The target is a chemotaxis protein from Pseudomonas.

Target sequence: MSNATRNQMAVVLNQLDELRGSVNELFRLELAEVTELTGHQTVDDKQSIAQCFATLEASIVDMEQTLAMLAEATEQRGAV

Starting antibody Fv, with heavy (HC) and light (LC) chains each numbered sequentially: VH: QITLKESGPTLVKPTQTLTLTCTVSGFSVRLYKMHWIRQPPGKALEWLGVIKYLDDKKYNAAFMSRLTITKDNSKNQVVLTMNNMDPVDTATYYCARSASRVYLLDYWGQGTLVTVSS VL: DIQMTQSPSSLSASVGDRVTITCKASQDLVLYLAWYQQKPGKAPKLLIYDAFNRHTGVPDRFSGSGYGTDFTFTISSLQPEDIATYFCQQTPKIPLTFGQGTKLEIK

Computed backbone of the complex, before any changes:
């Protein structure tokens, strides 16, 4: 794998970490809003919000693992 | 079935270098973040470090100067090297994995006892 | 570093009792806290993640709750096989940090 390609993969991984931080802050804000609503039974709402954010995290993980698979494939071509 | 197994147990003399190997099956170490954690007798767990994607490494600042974590994707192994061992480093050492943006340690090895004494 | 304070450090209860353990973080974790069970000489096993989600295969008597800095782990009806040390872990930040553990015994 070229240094340029490795450097760009590292950039993408860092950007995914930044995105993860932003998603976590949005999750915190959404949960806080649900907790403040008067008269609501909030358990189902919190679980629904958590499921949405679990899906967002799963997508970020999938991108990280796909980059790791790409890096392995590139290393194998270089070894031939 | 997911398994992680640390090498050992190990007896090490003060000042010597500890090397532990975690061998895993049921998943690829390349696709997961791999951690080392230790538990001194009667004390809380201490996180040592993690090796992430593209061999990105993060270490606990308390151990950073003498700690190295590497992985071998072809052997499905993660290696801990810790220099200048001291009797206070006597502990059970664990490897563990995580995948998510949060460092949830969903599978751990059984642990290996490392004893540091004269 | 995020400090985790767990209480009590030990607990003795009878079979069938409700058991409650608490964990306090020095910083806001949102929901990112895990609970583990560790039996003597064995690896920790994940029970609860994201404060309230049971890991696959974990019995319904184990539950978690909490938000922000204050978290609770509950065993609704203690069984003999639940003798273990239980500890929390904050999951969002490096270095990872753990509660000191609660040793649970059957009297």
């Amino acid at each position: 794998m070229s240094n340029a390609t490795r450097n760009q993969m590292a950039v993408v991984l860092n950007q995914l970490d930044e995105l993860r931080g932003s998603v976590n802050e949005l999750f915190r804000l959404e949960l806080a809003e649900v907790t403040e609503l008067t008269g609501h039974q909030t358990v189902d709402d919190k679980q629904s919000i958590a499921q949405c954010f679990a899906t967002l995290e799963a997508s970020i993980v999938d991108m990280e693992q796909t980059l790791a698979m790409l890096a392995e494939a590139t290393e194998q071509r270089g070894a031939v | 079935q997911i398994t992680l197994k640390e090498s050992g147990p190990t007896l090490v003399k003060p000042t010597q270098t500890l090397t532990l190997t975690c061998t895993v099956s049921g998943f690829s170490v390349r696709l997961y973040k791999m951690h080392w954690i230790r538990q001194p007798p009667g004390k809380a767990l201490e996180w040592l470090g993690v090796i992430k994607y593209l061999d990105d490494k993060k270490y606990n600042a308390a151990f950073m100067s003498r700690l190295t974590i590497t992985k071998d994707n072809s052997k499905n192994q993660v290696v801990l090297t810790m220099n200048n061992m001291d009797p206070v480093d006597t502990a059970t050492y664990y490897c563990a994995r995580s995948a998510s943006r949060v460092y949830l340690l969903d599978y751990w090895g059984q642990g290996t006892l490392v004893t540091v004494s004269s | 570093d995020i400090q985790m304070t767990q209480s009590p450090s030990s607990l003795s209860a009878s079979v069938g009792d409700r058991v409650t353990i608490t964990c306090k973080a020095s910083q806001d974790l949102v929901l990112y806290l895990a609970w583990y069970q560790q039996k003597p000489g064995k690896a920790p096993k994940l029970l609860i993640y994201d404060a309230f989600n049971r890991h696959t295969g974990v019995p319904d008597r184990f539950s978690g709750s909490g938000y922000g800095t204050d978290f609770t782990f509950t065993i609704s009806s203690l069984q003999p096989e639940d003798i273990a040390t239980y500890f929390c872990q904050q999951t969002p930040k490096i270095p990872l940090t753990f509660g000191q553990g609660t040793k649970l015994e059957i009297k």

Every structure and every effect on binding described here is computed by a prediction model rather than measured.

Is it true, as my colleague thinks, that HC R30V weakens predicted binding? No, it strengthens it, and this design becomes the template for further substitutions. In CDR-H1, arginine forms a salt bridge with the target's Glu72. Valine gives that up but rests against both Glu72 and Ala68, while HC Asn73 also reaches Glu72. Compact packing seems to be worth more here than the charge pair.

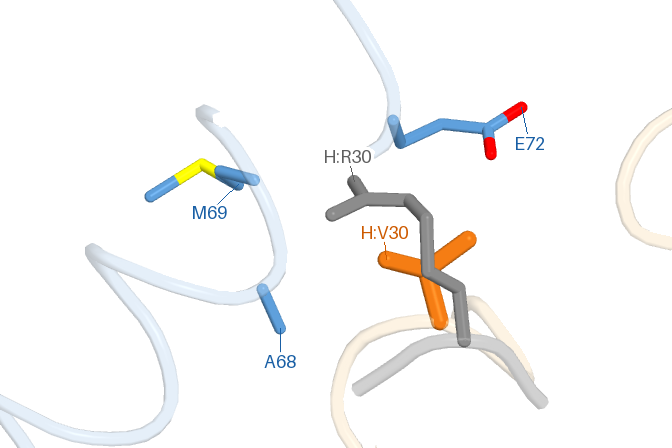
HC R30V, with the old side chain gray, the new one orange, and the target's Ala68, Met69 and Glu72 blue. The close-ups each come from a single predicted structure, whose polar contacts are dashed; the text counts only contacts that most of the models share.

Is HC Y53V likely to harm binding? Yes, it is predicted to, so the template stands. This CDR-H2 tyrosine lies across the target's Leu13, Glu64 and Ala68. Valine keeps Leu13 and Ala68 but is apparently too short for Glu64, and HC Asn73 loses its contact with the target's Glu72.

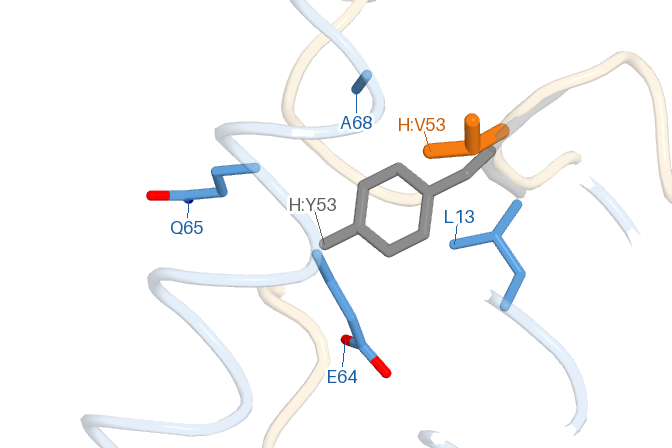
HC Y53V beside the target's Leu13, Glu64 and Ala68.

Does the HC Y32D design bind more tightly than the template in the model? No, far less tightly. The CDR-H1 tyrosine only grazes the target's Gln65, yet with aspartate the antibody cannot be placed reliably. So slight a contact does not explain the loss; perhaps the ring supports the loop.

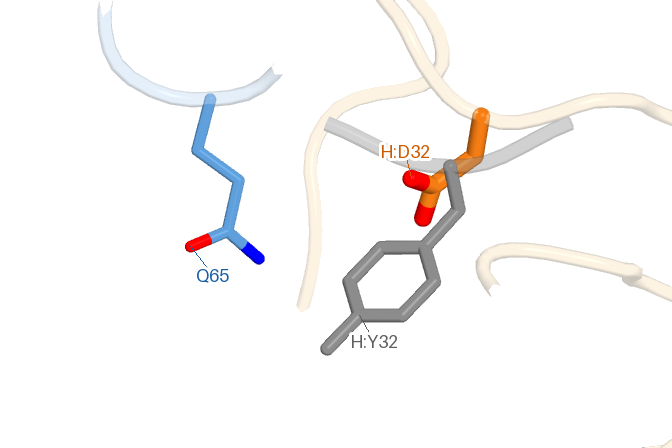
HC Y32D near the target's Gln65.

Would you agree with my colleague that HC L31H with LC Y32K should bind more poorly? Yes, predicted binding falls sharply. HC Leu31 touches the target's Gln65 and Met69, with a backbone hydrogen bond to Gln65, while LC Tyr32 hydrogen-bonds to the target's Asn24 and leans on Phe27. With histidine and lysine, no dependable binding geometry emerges. Both replace nonpolar surface with more polar groups, but we cannot apportion the blame.

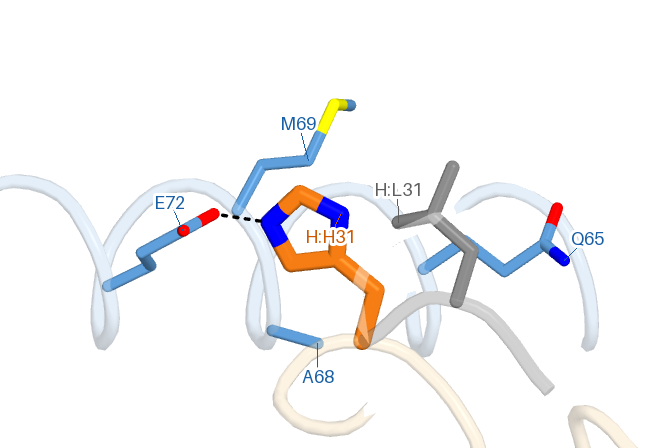
HC L31H beside the target's Gln65 and Met69.

Is HC S100T together with LC V30I likely to be harmful? No, the pair is predicted to help, and both enter the template. In CDR-H3, threonine settles against the target's Val61, which serine only brushes. In CDR-L1, isoleucine keeps valine's contacts with the target's Phe27 and Arg28 and adds Asn24. Each extra carbon plausibly fills a gap, though either substitution could account for the gain.

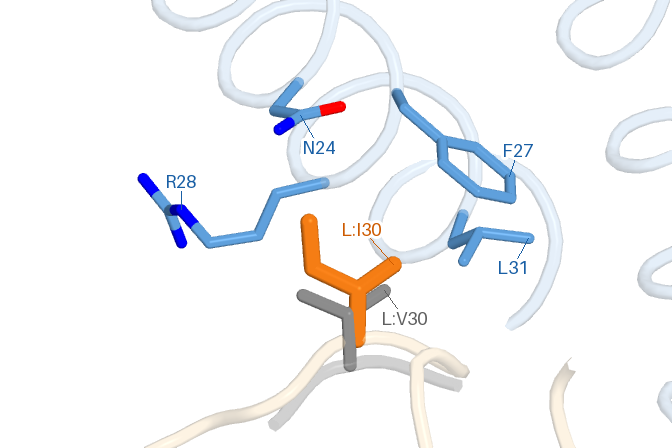
LC V30I among the target's Asn24, Phe27 and Arg28.

Does HC Y53S tighten predicted binding? No, it loosens it greatly. Where tyrosine spans the target's Leu13, Glu64 and Ala68, serine leaves the model unsure how the proteins meet. A small polar side chain presumably cannot supply even the packing that valine retains.

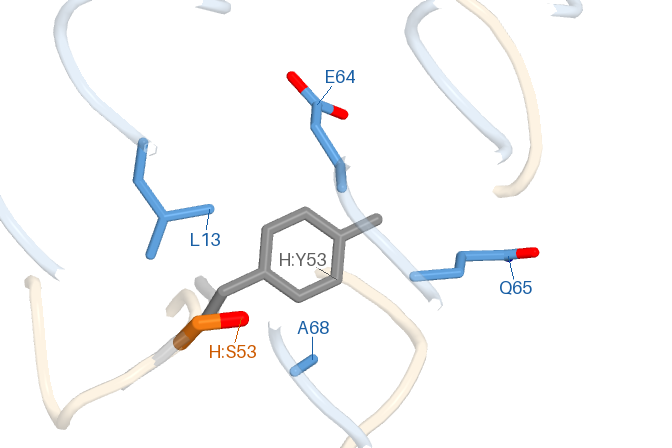
HC Y53S with the target's Leu13, Glu64 and Ala68.

My colleague expects LC I30Q to bind more poorly than the template; does the prediction agree? Yes, and by a wide margin. Glutamine keeps the target's Arg28 but loses Asn24 and Phe27, and a new contact between HC Thr100 and the target's Glu57 does not compensate. The phenylalanine ring probably suits a hydrocarbon neighbor better than an amide.

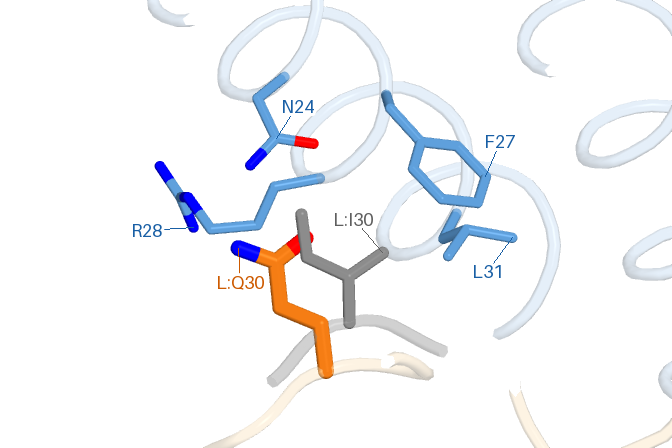
LC I30Q facing the target's Asn24, Phe27 and Arg28.

Should we expect LC Y32T to hurt binding? Yes, the computed interaction weakens. Tyrosine's hydrogen bond to the target's Asn24 and its packing with Asn24 and Phe27 disappear, and LC Ile30 loses Asn24 too. Threonine also has a hydroxyl, but seemingly lacks the reach to make any lasting contact.

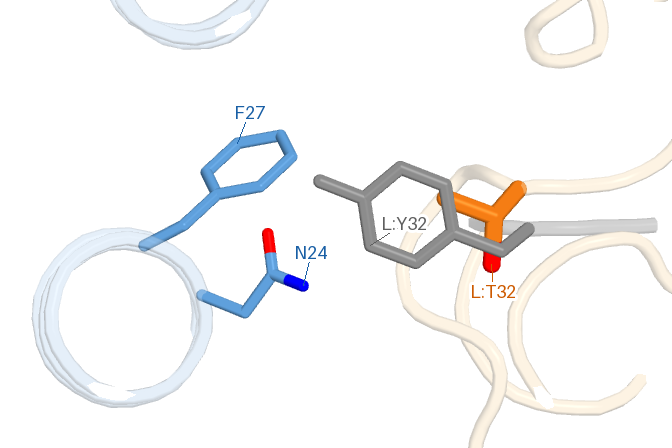
LC Y32T near the target's Asn24 and Phe27.

Is the HC Y53I design predicted to hold the target more tightly? No, much less tightly. Isoleucine retains the target's Glu64 and Ala68 but misses Leu13. HC Leu31 also loses its backbone hydrogen bond to the target's Gln65, and HC Leu54 its contact with Ala10. Taken with valine and serine, this suggests that the site needs the breadth of a ring, beyond simple hydrophobicity.

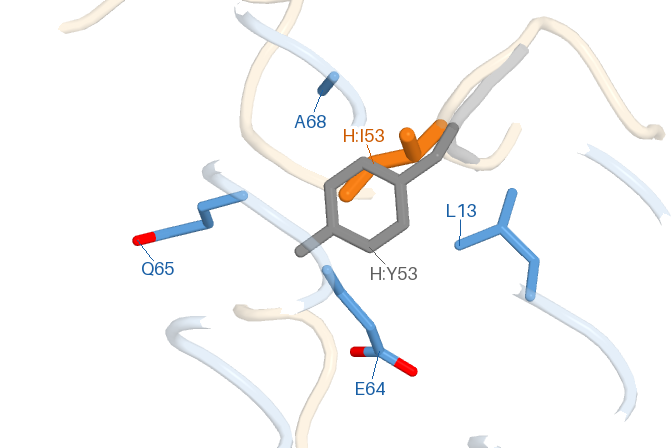
HC Y53I alongside the target's Leu13, Glu64, Gln65 and Ala68.

Is my colleague justified in expecting weaker binding from HC V30S with LC L31G? Yes, it is predicted to be far weaker. Serine trades valine's packing against the target's Ala68 and Glu72 for a hydrogen bond to Glu72, while HC Asn73 loses its own bond to that glutamate. In CDR-L1, glycine abandons leucine's contacts with the target's Phe27 and Leu31. Lost nonpolar surface is a likely cause, but the two effects cannot be separated.

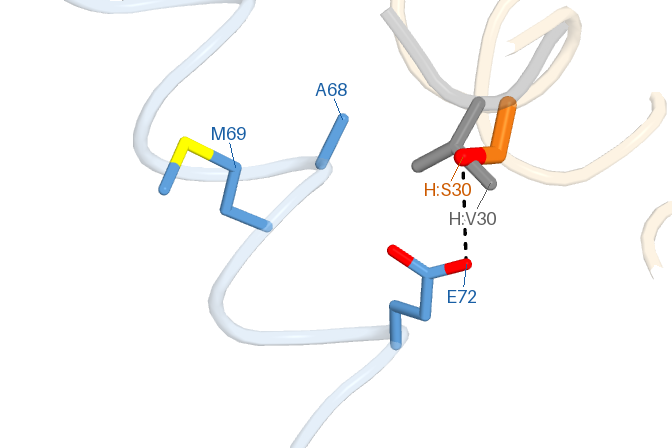
HC V30S beside the target's Ala68 and Glu72.

Is LC D28N likely to damage binding? Yes, severely, according to the model. This CDR-L1 aspartate scarcely meets the target's Arg28, yet asparagine leaves the complex without a reliable arrangement. Since the two side chains are similar in shape, the missing negative charge, which can attract arginine from a distance, may be responsible.

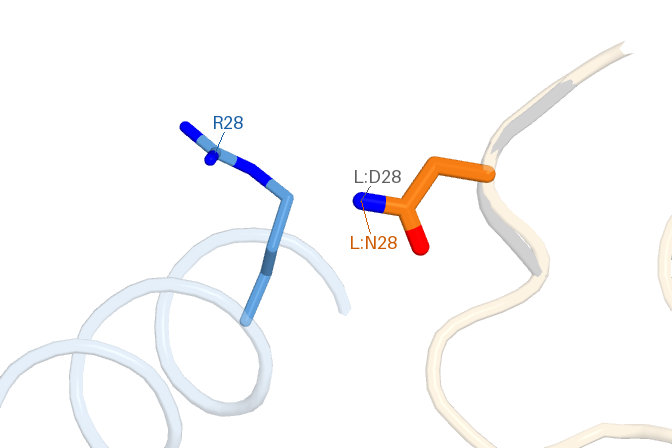
LC D28N, laid onto the template's pose, near the target's Arg28.

Does HC L54W give tighter modelled binding than the template? No, far looser. Leucine in CDR-H2 nestles against the target's Met9, Ala10 and Leu13, whereas the tryptophan design cannot be positioned with confidence. Its double ring may be too bulky for this patch.

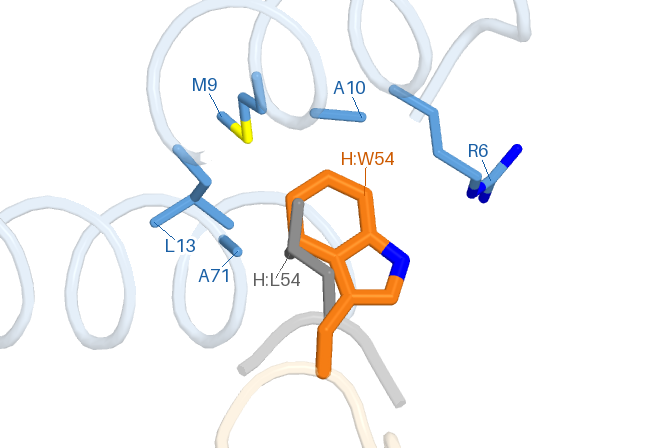
HC L54W with the target's Met9, Ala10 and Leu13.

My colleague suspects that HC V30L with HC R101Q lowers predicted affinity; is that so? No, it is comparable, and the template is unchanged. Leucine adds the target's Met69 to valine's Ala68 and Glu72, while CDR-H3 glutamine, like arginine in the template, only skims the target's Glu57. Meanwhile HC Leu54 and HC Thr100 lose the target's Ala10 and Val61, respectively, so gains and losses may cancel.

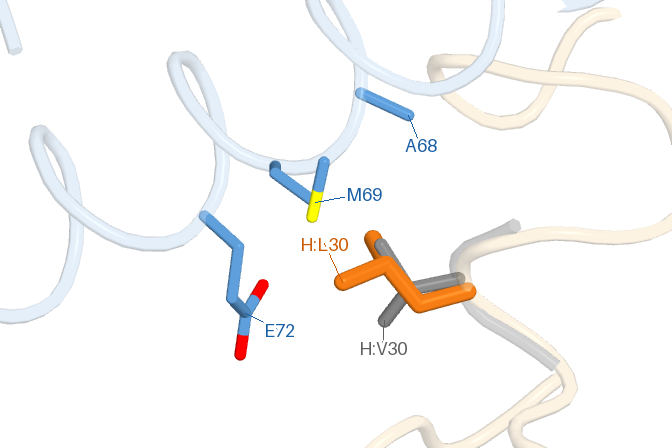
HC V30L near the target's Ala68, Met69 and Glu72.

Is LC L31V likely to be harmful? No, it is predicted to be beneficial, and it joins the template. Valine keeps the target's Phe27 but lets go of its Leu31. LC Tyr67, in the framework, gains a hydrogen bond to the target's Lys46, while HC Thr100 loses the target's Val61. The shorter side chain may let the light chain settle differently while preserving packing that glycine cannot offer.

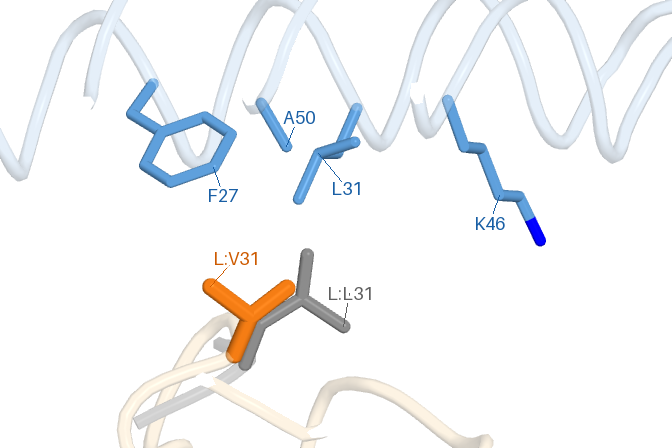
LC L31V among the target's Phe27, Leu31 and Lys46.

Does the LC P92Y design bind more tightly in the prediction? Yes, more tightly, and the substitution is kept. Proline in CDR-L3 makes no persistent contact, whereas tyrosine lies against the target's Asn24 and hydrogen-bonds to Arg28. The reach of its ring and hydroxyl appears to outweigh the loss of the bond between LC Tyr67 and the target's Lys46.

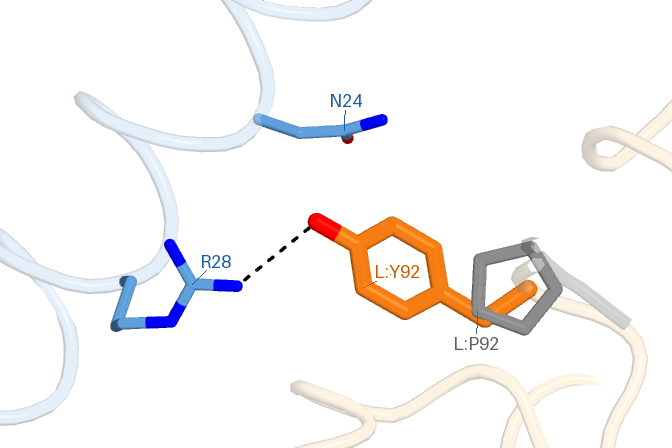
LC P92Y beside the target's Asn24 and Arg28.

The best design carries HC R30V and S100T with LC V30I, L31V and P92Y. It is predicted to bind far better than the starting antibody, through a confidently modelled interface.

Its sequence is: VH: QITLKESGPTLVKPTQTLTLTCTVSGFSVVLYKMHWIRQPPGKALEWLGVIKYLDDKKYNAAFMSRLTITKDNSKNQVVLTMNNMDPVDTATYYCARSATRVYLLDYWGQGTLVTVSS VL: DIQMTQSPSSLSASVGDRVTITCKASQDLIVYLAWYQQKPGKAPKLLIYDAFNRHTGVPDRFSGSGYGTDFTFTISSLQPEDIATYFCQQTYKIPLTFGQGTKLEIK

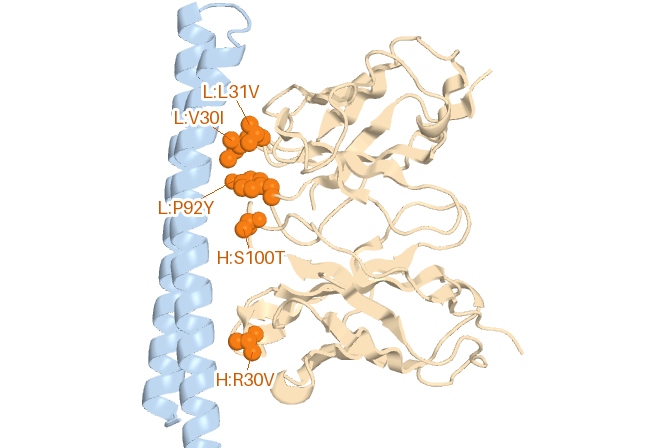
The whole final complex, with the target pale blue, the binder pale orange, and side chains that differ from the start as orange spheres.

What, then, does this target want? Around its Asn24, Phe27 and Arg28, the predictions favor branched hydrocarbons at LC Ile30 and Val31, rings that both pack and hydrogen-bond at LC Tyr32 and Tyr92, and a negative charge at LC Asp28, which forms a salt bridge with Arg28 in the best design.

On the heavy chain, they favor the broad ring of HC Tyr53 across the target's Leu13, Glu64 and Ala68, the moderate bulk of HC Leu54 by its Met9 and Leu13, and a nonpolar residue such as HC Val30 by its Ala68 and Glu72. They also support keeping HC Tyr32 and, less certainly, HC Leu31, which is varied only as part of a pair.

They disfavor shrinking the tested tyrosines, placing tryptophan at HC position 54, putting a polar amide at LC position 30, and neutralizing LC Asp28. Even a residue that hardly meets the target can matter greatly to predicted binding.